# Shaping a nanobody against a bacterial thioesterase

A glutamate projects from a beta sheet of this bacterial thioesterase, with an arginine and a valine nearby. It offers a binder a negative charge to pair with and oxygens that accept hydrogen bonds.

The target sequence: MKAELRPGLTFSWQYTVPPKATVPRLYDDIPGCPEMPDVLATGYMVGIMECACLQMLREHLDWPREQSLGTLVSFSHLAPTPPGMTVTVKGQLVEVDGRRLRFELSAWDGEDKISEGVHERHLIDAGRFNEKVAAKAARQHKHA

The starting nanobody (VHH): EVQLVESGGGLVQAGGSLRLSCVASGIDISDHIMAWYRQPPGNERDWVATISDARISYADSVKGRFTVSRDNAKNTLYLQMNSLEPEDTATYYCWDLHSDIWGQGTLVTVSS

The predicted pose of the binder on its target:
Amino acid sequence: MKAELRPGLTFSWQYTVPPKATVPRLYDDIPGCPEMPDVLATGYMVGIMECACLQMLREHLDWPREQSLGTLVSFSHLAPTPPGMTVTVKGQLVEVDGRRLRFELSAWDGEDKISEGVHERHLIDAGRFNEKVAAKAARQHKHA
Amino acid sequence: EVQLVESGGGLVQAGGSLRLSCVASGIDISDHIMAWYRQPPGNERDWVATISDARISYADSVKGRFTVSRDNAKNTLYLQMNSLEPEDTATYYCWDLHSDIWGQGTLVTVSS
Repeated sequence: MKAELRPGLTFSWQYTVPPKATVPRLYDDIPGCPEMPDVLATGYMVGIMECACLQMLREHLDWPREQSLGTLVSFSHLAPTPPGMTVTVKGQLVEVDGRRLRFELSAWDGEDKISEGVHERHLIDAGRFNEKVAAKAARQHKHA
Repeated sequence: EVQLVESGGGLVQAGGSLRLSCVASGIDISDHIMAWYRQPPGNERDWVATISDARISYADSVKGRFTVSRDNAKNTLYLQMNSLEPEDTATYYCWDLHSDIWGQGTLVTVSS
């Protein structure tokens, strides 16, 4: 860890919504989704909220050897955002319990508050995690 | 102009209580993430508590003794401080995460 993670740390990150982030574009292979409104998808917004935490963590962790995994998301989606608008995510680390981190997050698109909620992440060693994933992938092969 | 103004600080004996207020003007804070911080004399600013729409978080050092709340009709954030200890002596600041605006602070002195 390059810098201490302690409750009370704050951060801000901006992200301009690309055309690919809308429901019809993001899920263009799922029936019905191409017909949906062309606004920021809730799933992509959750990813933007997560990535804001990752920007802060890159400055505090021994990146990329130390990583984190998202373990909980609980976010409202309060207003639509068309592509081309810039989302500002602001957050605060509110709990550190061993390797478990809890964040309070809020997001604004320049006109409206679009999200608020909590996110939890678990700190990991990337090498050890990748080995576990590879073992799981190997178990997918069935005996014929 | 957006301003946060703290009040309610003062001298109190250990074991006593104080209620701090933070009045916001120029913005509506009813749906903002708001926090209290404190700066003990000669030390760095420490986080105390955070309030959002449905959730409240406290630093371990104040949990069970301090309560944050807000009154949206008055556009005001509160900090109820009970069972005060000399270690709680600090200048207390309110902060709006959304606007990134700080108040000027209110001094709390806890005597033994």

Residues are numbered sequentially along each chain, not by an antibody scheme, and that glutamate is the target's E104. Every structure and binding effect here is computed, and none is measured.

## 1. D100->I

The binder's D100, in CDR3, only grazes the target's K90, so what does hydrophobic isoleucine do there?

It causes a large predicted loss. The variant has no reliable pose, but a negative charge near that lysine may matter more than the faint contact suggests.

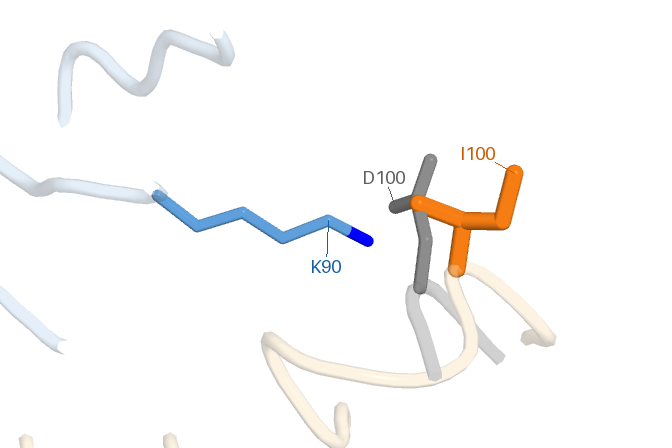
D100->I near target K90, overlaid on the earlier pose, with the old side chain gray, the new one orange and target residues blue. In every panel, a dashed line is a polar contact in that particular model; the text follows the consensus of the predictions, so the two can differ.

## 2. D31->S

In CDR1, D31 makes a backbone hydrogen bond with the target's K113. What follows when it becomes a small, neutral serine?

The variant comes out behind in the prediction. Its placement is too uncertain to read contacts from, though it may miss aspartate's attraction to the lysine.

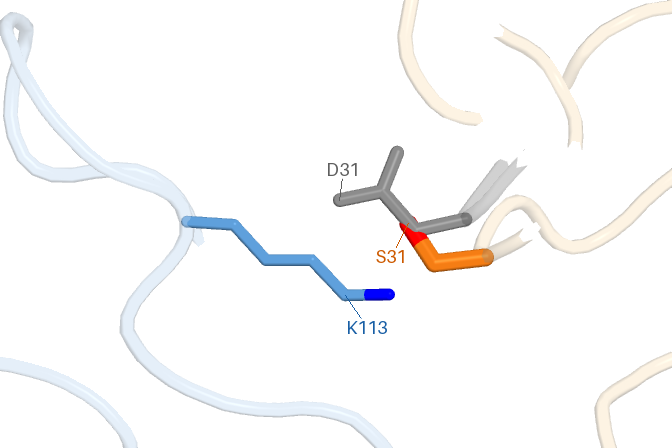
D31->S beside target K113.

## 3. R55->Y

CDR2's R55 forms a salt bridge with the target's E104, rests against V118 and lies near the similarly charged R102. How does tyrosine fare?

By the model, it makes the nanobody far less likely to bind. No dependable pose emerges, so blaming the lost salt bridge is only a guess.

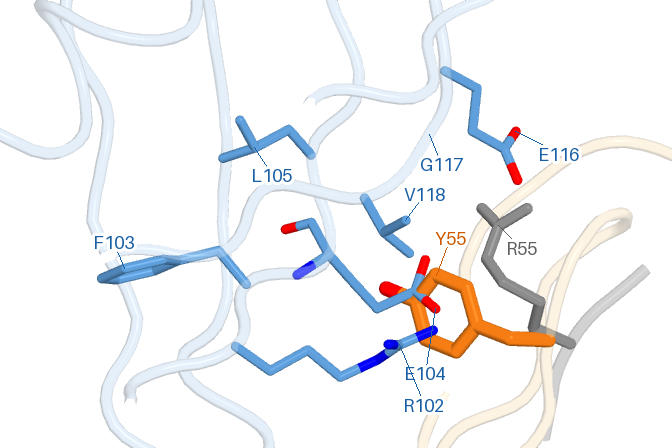
R55->Y, overlaid on the earlier pose, among target residues including R102, E104 and V118.

## 4. S57->Y

Also in CDR2, S57 just brushes the target's V94. What happens with tyrosine here?

The result is a large predicted gain, and this becomes the best design so far. Y57 lies against the target's V94, E95, R102 and E104, hydrogen bonding to the last two. Its ring probably covers surface that serine cannot reach, while its hydroxyl suits the charged neighbors.

Elsewhere, binder D31 gains a salt bridge to target K113, binder T50 replaces W47 against V94, and binder D53 loses its backbone hydrogen bond with target E116.

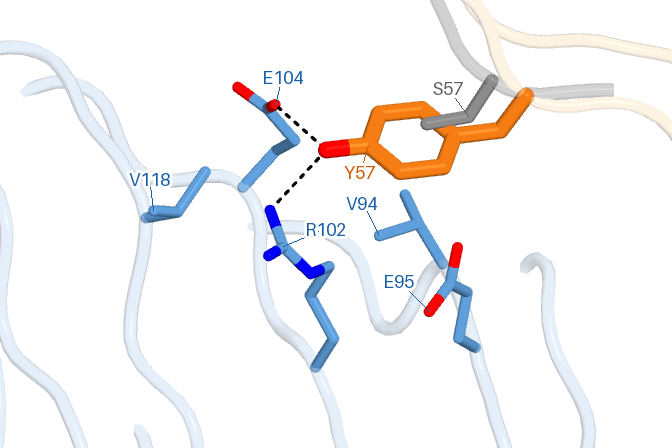
S57->Y with target V94, E95, R102, E104 and V118.

## 5. D53->S

With Y57 carried forward, CDR2's D53 hardly reaches the target's E116. Does replacing this acid with serine matter?

The prediction is essentially unchanged, and D53 stays. Serine makes backbone and side-chain hydrogen bonds with E116, but these may merely replace bonds to water.

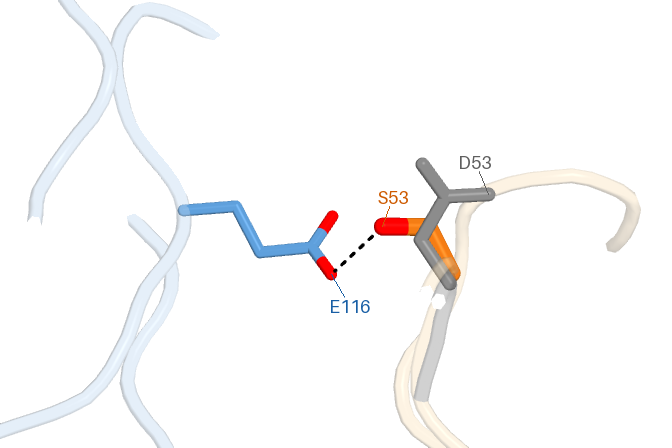
D53->S beside target E116.

## 6. S99->N

CDR3's S99 skims the target's K90. What does the larger asparagine do?

It is predicted to diminish binding. N99 still only skims K90, while binder D31 loses its salt bridge to target K113. The local contacts do not explain the result.

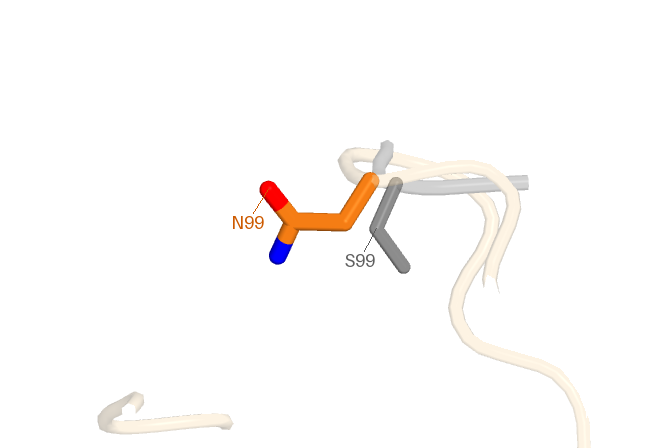
S99->N, with no target residue close enough to draw.

## 7. R55->K

The binder's R55 still pairs with target E104, touches V118 and sits near R102. What if lysine carries the positive charge instead?

The two designs are about level in the prediction, so arginine remains. K55 gives up those contacts for a salt bridge with target E95, apparently an even trade.

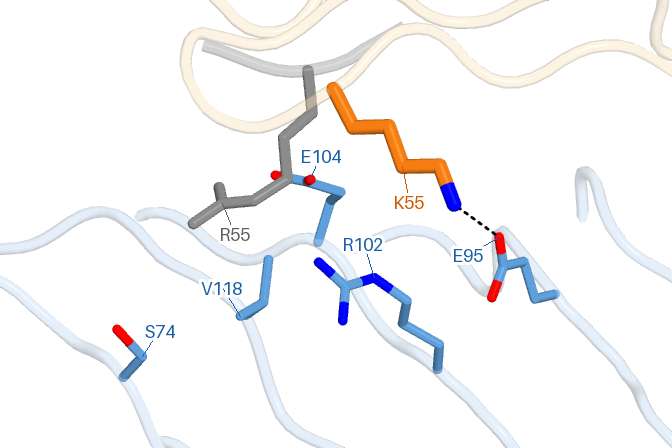
R55->K with target S74, E95, R102, E104 and V118.

## 8. R55->F

And what if that arginine, with its bridge to target E104, becomes uncharged phenylalanine?

Predicted binding holds steady, and the mutation is not kept. F55 retains only the contact with target V118, so relief from R102's repulsion may offset the lost bridge. The similar tyrosine mutation fares much worse, but in a design lacking Y57, which may make the arginine dispensable.

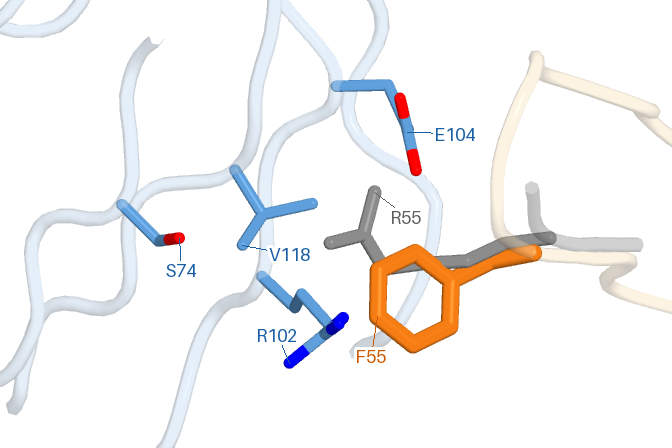
R55->F with target S74, R102, E104 and V118.

## 9. D100->E

The binder's D100 remains at the edge of contact with target K90. What comes of glutamate, one carbon longer?

This variant is predicted to bind more tightly and becomes the best design so far. E100 lies against K90 and forms a salt bridge, probably because the extra length brings the charge within reach. That also fits the predicted loss with uncharged isoleucine.

Meanwhile, binder D53 regains its backbone bond with target E116, binder L97 takes over from W95 against target T10, and binder D31 loses its salt bridge to target K113.

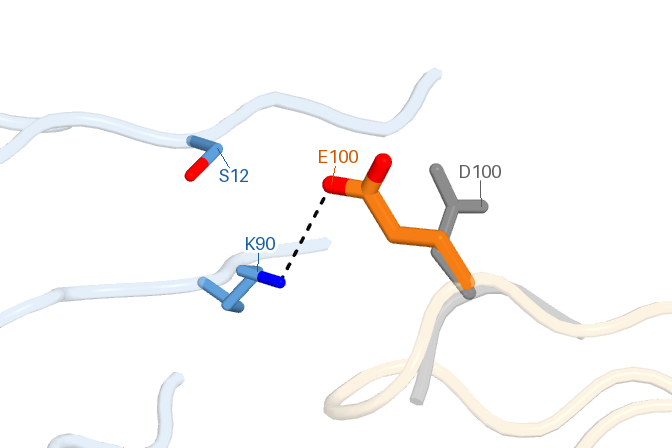
D100->E with target S12 and K90.

## 10. A54->R

The design now carries Y57 and E100. CDR2's A54 has no lasting contact with the target, so what does a long, charged arginine change?

Very little changes in the prediction, and alanine stays. R54 finds no stable partner either, and presumably faces solvent.

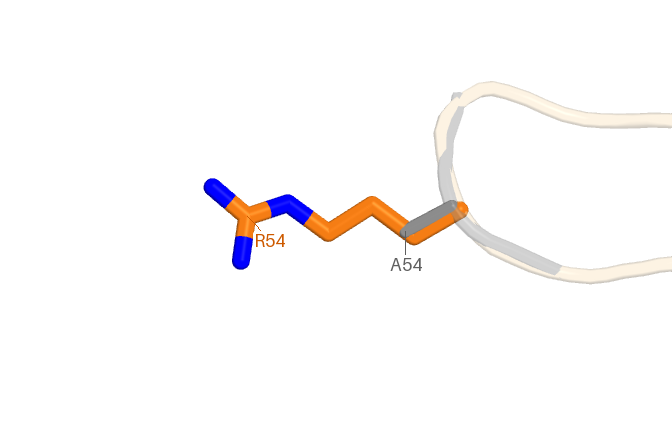
A54->R, with no target residue near enough to show.

## 11. D28->A

CDR1's D28 also lacks a consistent target contact. What is the effect of trimming it to alanine?

There is no clear predicted gain or loss, so D28 remains. Alanine is likewise unengaged, suggesting that this charge contributes little to the interface.

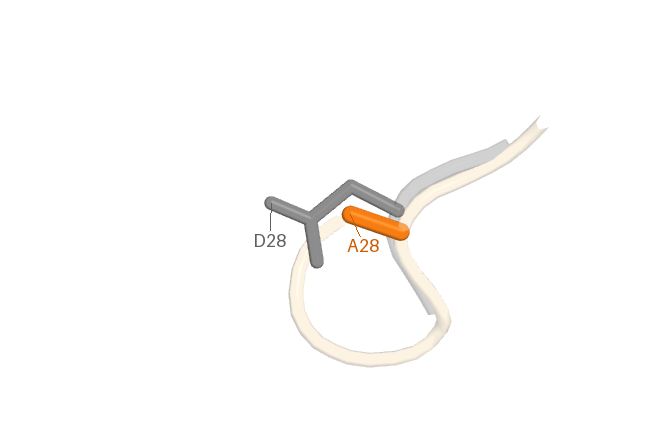
D28->A, with no target residue in drawing range.

## 12. I33->Y

CDR1's I33 nestles against the target's E104, L105 and E116. How does tyrosine do in its place?

The variant is predicted to bind more weakly. Y33 keeps those contacts, reaches target S106, and hydrogen bonds to E104 and the backbones of L105 and G117. However, binder T50 leaves target V94, and binder D53 loses its backbone bond with E116. The bulky ring may gain its contacts at its neighbors' expense.

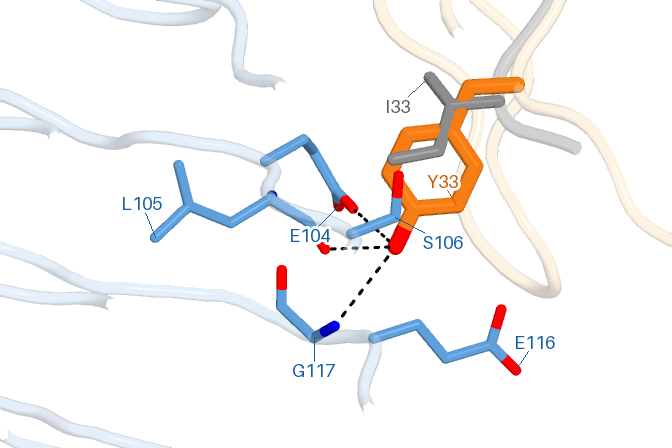
I33->Y with target E104, L105, S106, E116 and G117.

## 13. I56->T

CDR2's I56 makes no persistent contact with the target. Does polar threonine alter anything?

The model finds it about as likely to bind, and I56 stays. Binder D31 picks up a contact with target K113, but T56 has no steady partner and probably points away.

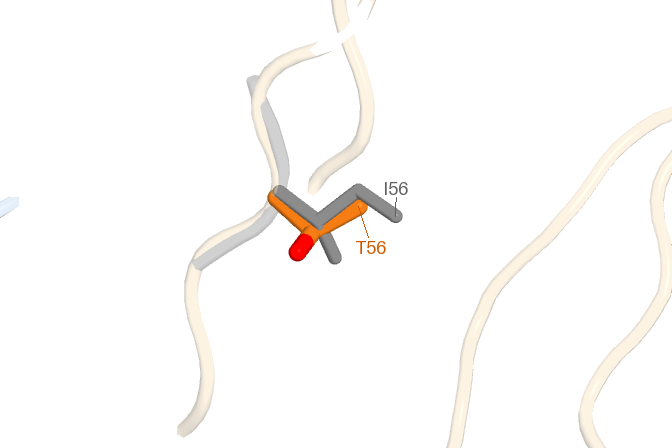
I56->T, with no target residue close enough to appear.

## 14. Y57->W

The binder's Y57 covers target V94, E95, R102 and E104, hydrogen bonding to the last two. How does tryptophan compare?

The prediction is roughly a tie, so tyrosine is retained. W57 covers the same residues and bonds to E104 but not R102, with some reshuffling of neighboring contacts. Broad aromatic coverage seems to matter more than that particular bond.

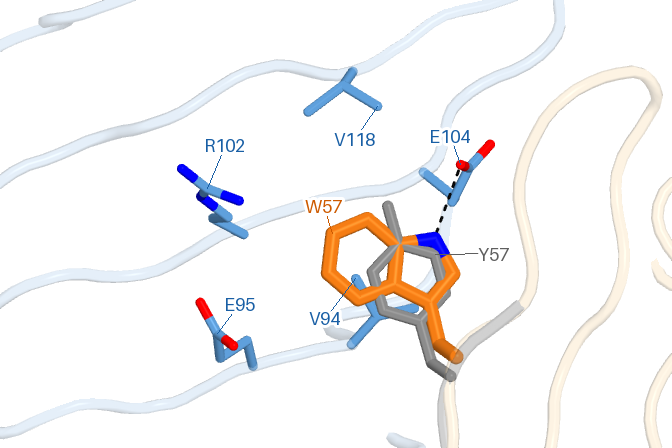
Y57->W with target V94, E95, R102, E104 and V118.

## 15. L97->F

CDR3's L97 sits against the target's T10, K90 and G91. What happens with phenylalanine, a larger hydrophobic residue?

It comes out far behind in the prediction. F97 leaves those partners for target Q92, while binder T50 loses its packing against Q92 and V94, and binder I33 leaves target L105. New contacts form elsewhere, including a salt bridge from binder R55 to target E116. The rigid ring probably cannot fit leucine's space and shifts the whole interface.

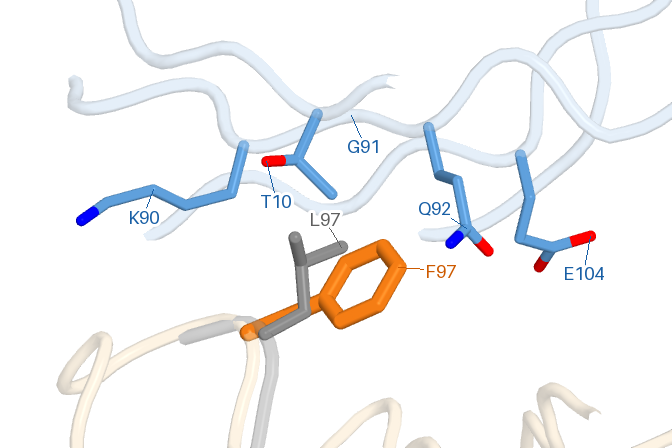
L97->F with target T10, K90, G91, Q92 and E104.

## 16. I33->T

The binder's I33 still meets target E104, L105 and E116. What about threonine, similarly branched but smaller and polar?

Predicted binding is about the same, and isoleucine stays. T33 hydrogen bonds to both glutamates but loses L105. The binder's D31 and D53 lose their backbone bonds to the target, and its R55 switches its salt bridge from E104 to E95. These changes may cancel out, and together with the tyrosine variant they suggest that size matters more here than polarity.

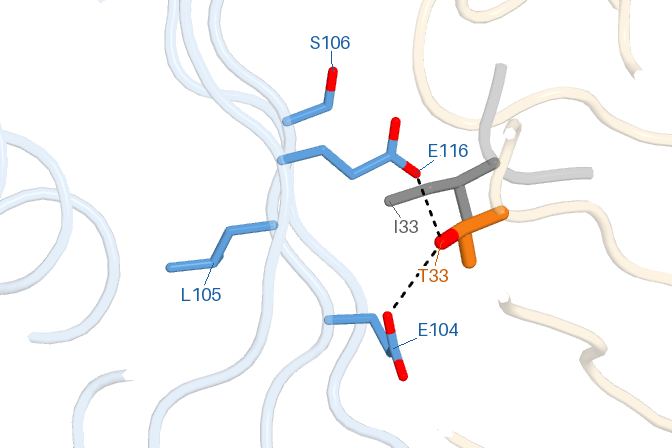
I33->T with target E104, L105, S106 and E116.

## What this target wants

The best design overall carries S57->Y and D100->E. It comes out far ahead of the start in the prediction, with a confidently modelled interface.

Its sequence: EVQLVESGGGLVQAGGSLRLSCVASGIDISDHIMAWYRQPPGNERDWVATISDARIYYADSVKGRFTVSRDNAKNTLYLQMNSLEPEDTATYYCWDLHSEIWGQGTLVTVSS

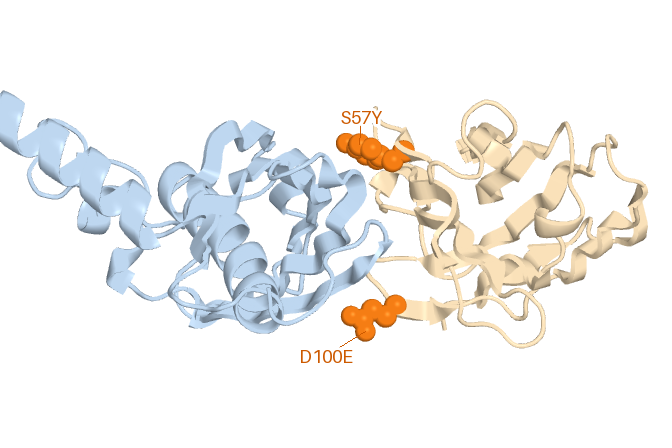
The final complex, with the target pale blue, the binder pale orange and the mutated side chains, Y57 and E100, as orange spheres.

The predictions favor a large aromatic residue, tyrosine or tryptophan, at binder position 57, spread over the target's V94, E95, R102 and E104. At position 100 they favor an acid long enough to reach target K90. They also prefer leucine over phenylalanine at 97, a compact isoleucine or threonine at 33, and aspartate over serine at 31.

Other modelled contacts come from the binder's Y37, W47 and T50 around target G8 and Q92, and its H32 and H98 against target W108, though no variant tests them. Position 55 accepts lysine or phenylalanine with Y57 present, and the mutations tried at 28, 53, 54 and 56 make little predicted difference.

The predictions argue against bulky rings at 33 and 97, isoleucine at 100, asparagine at 99 and, at least without Y57, tyrosine at 55. They favor side chains that reach more of the target while leaving most neighboring contacts in place.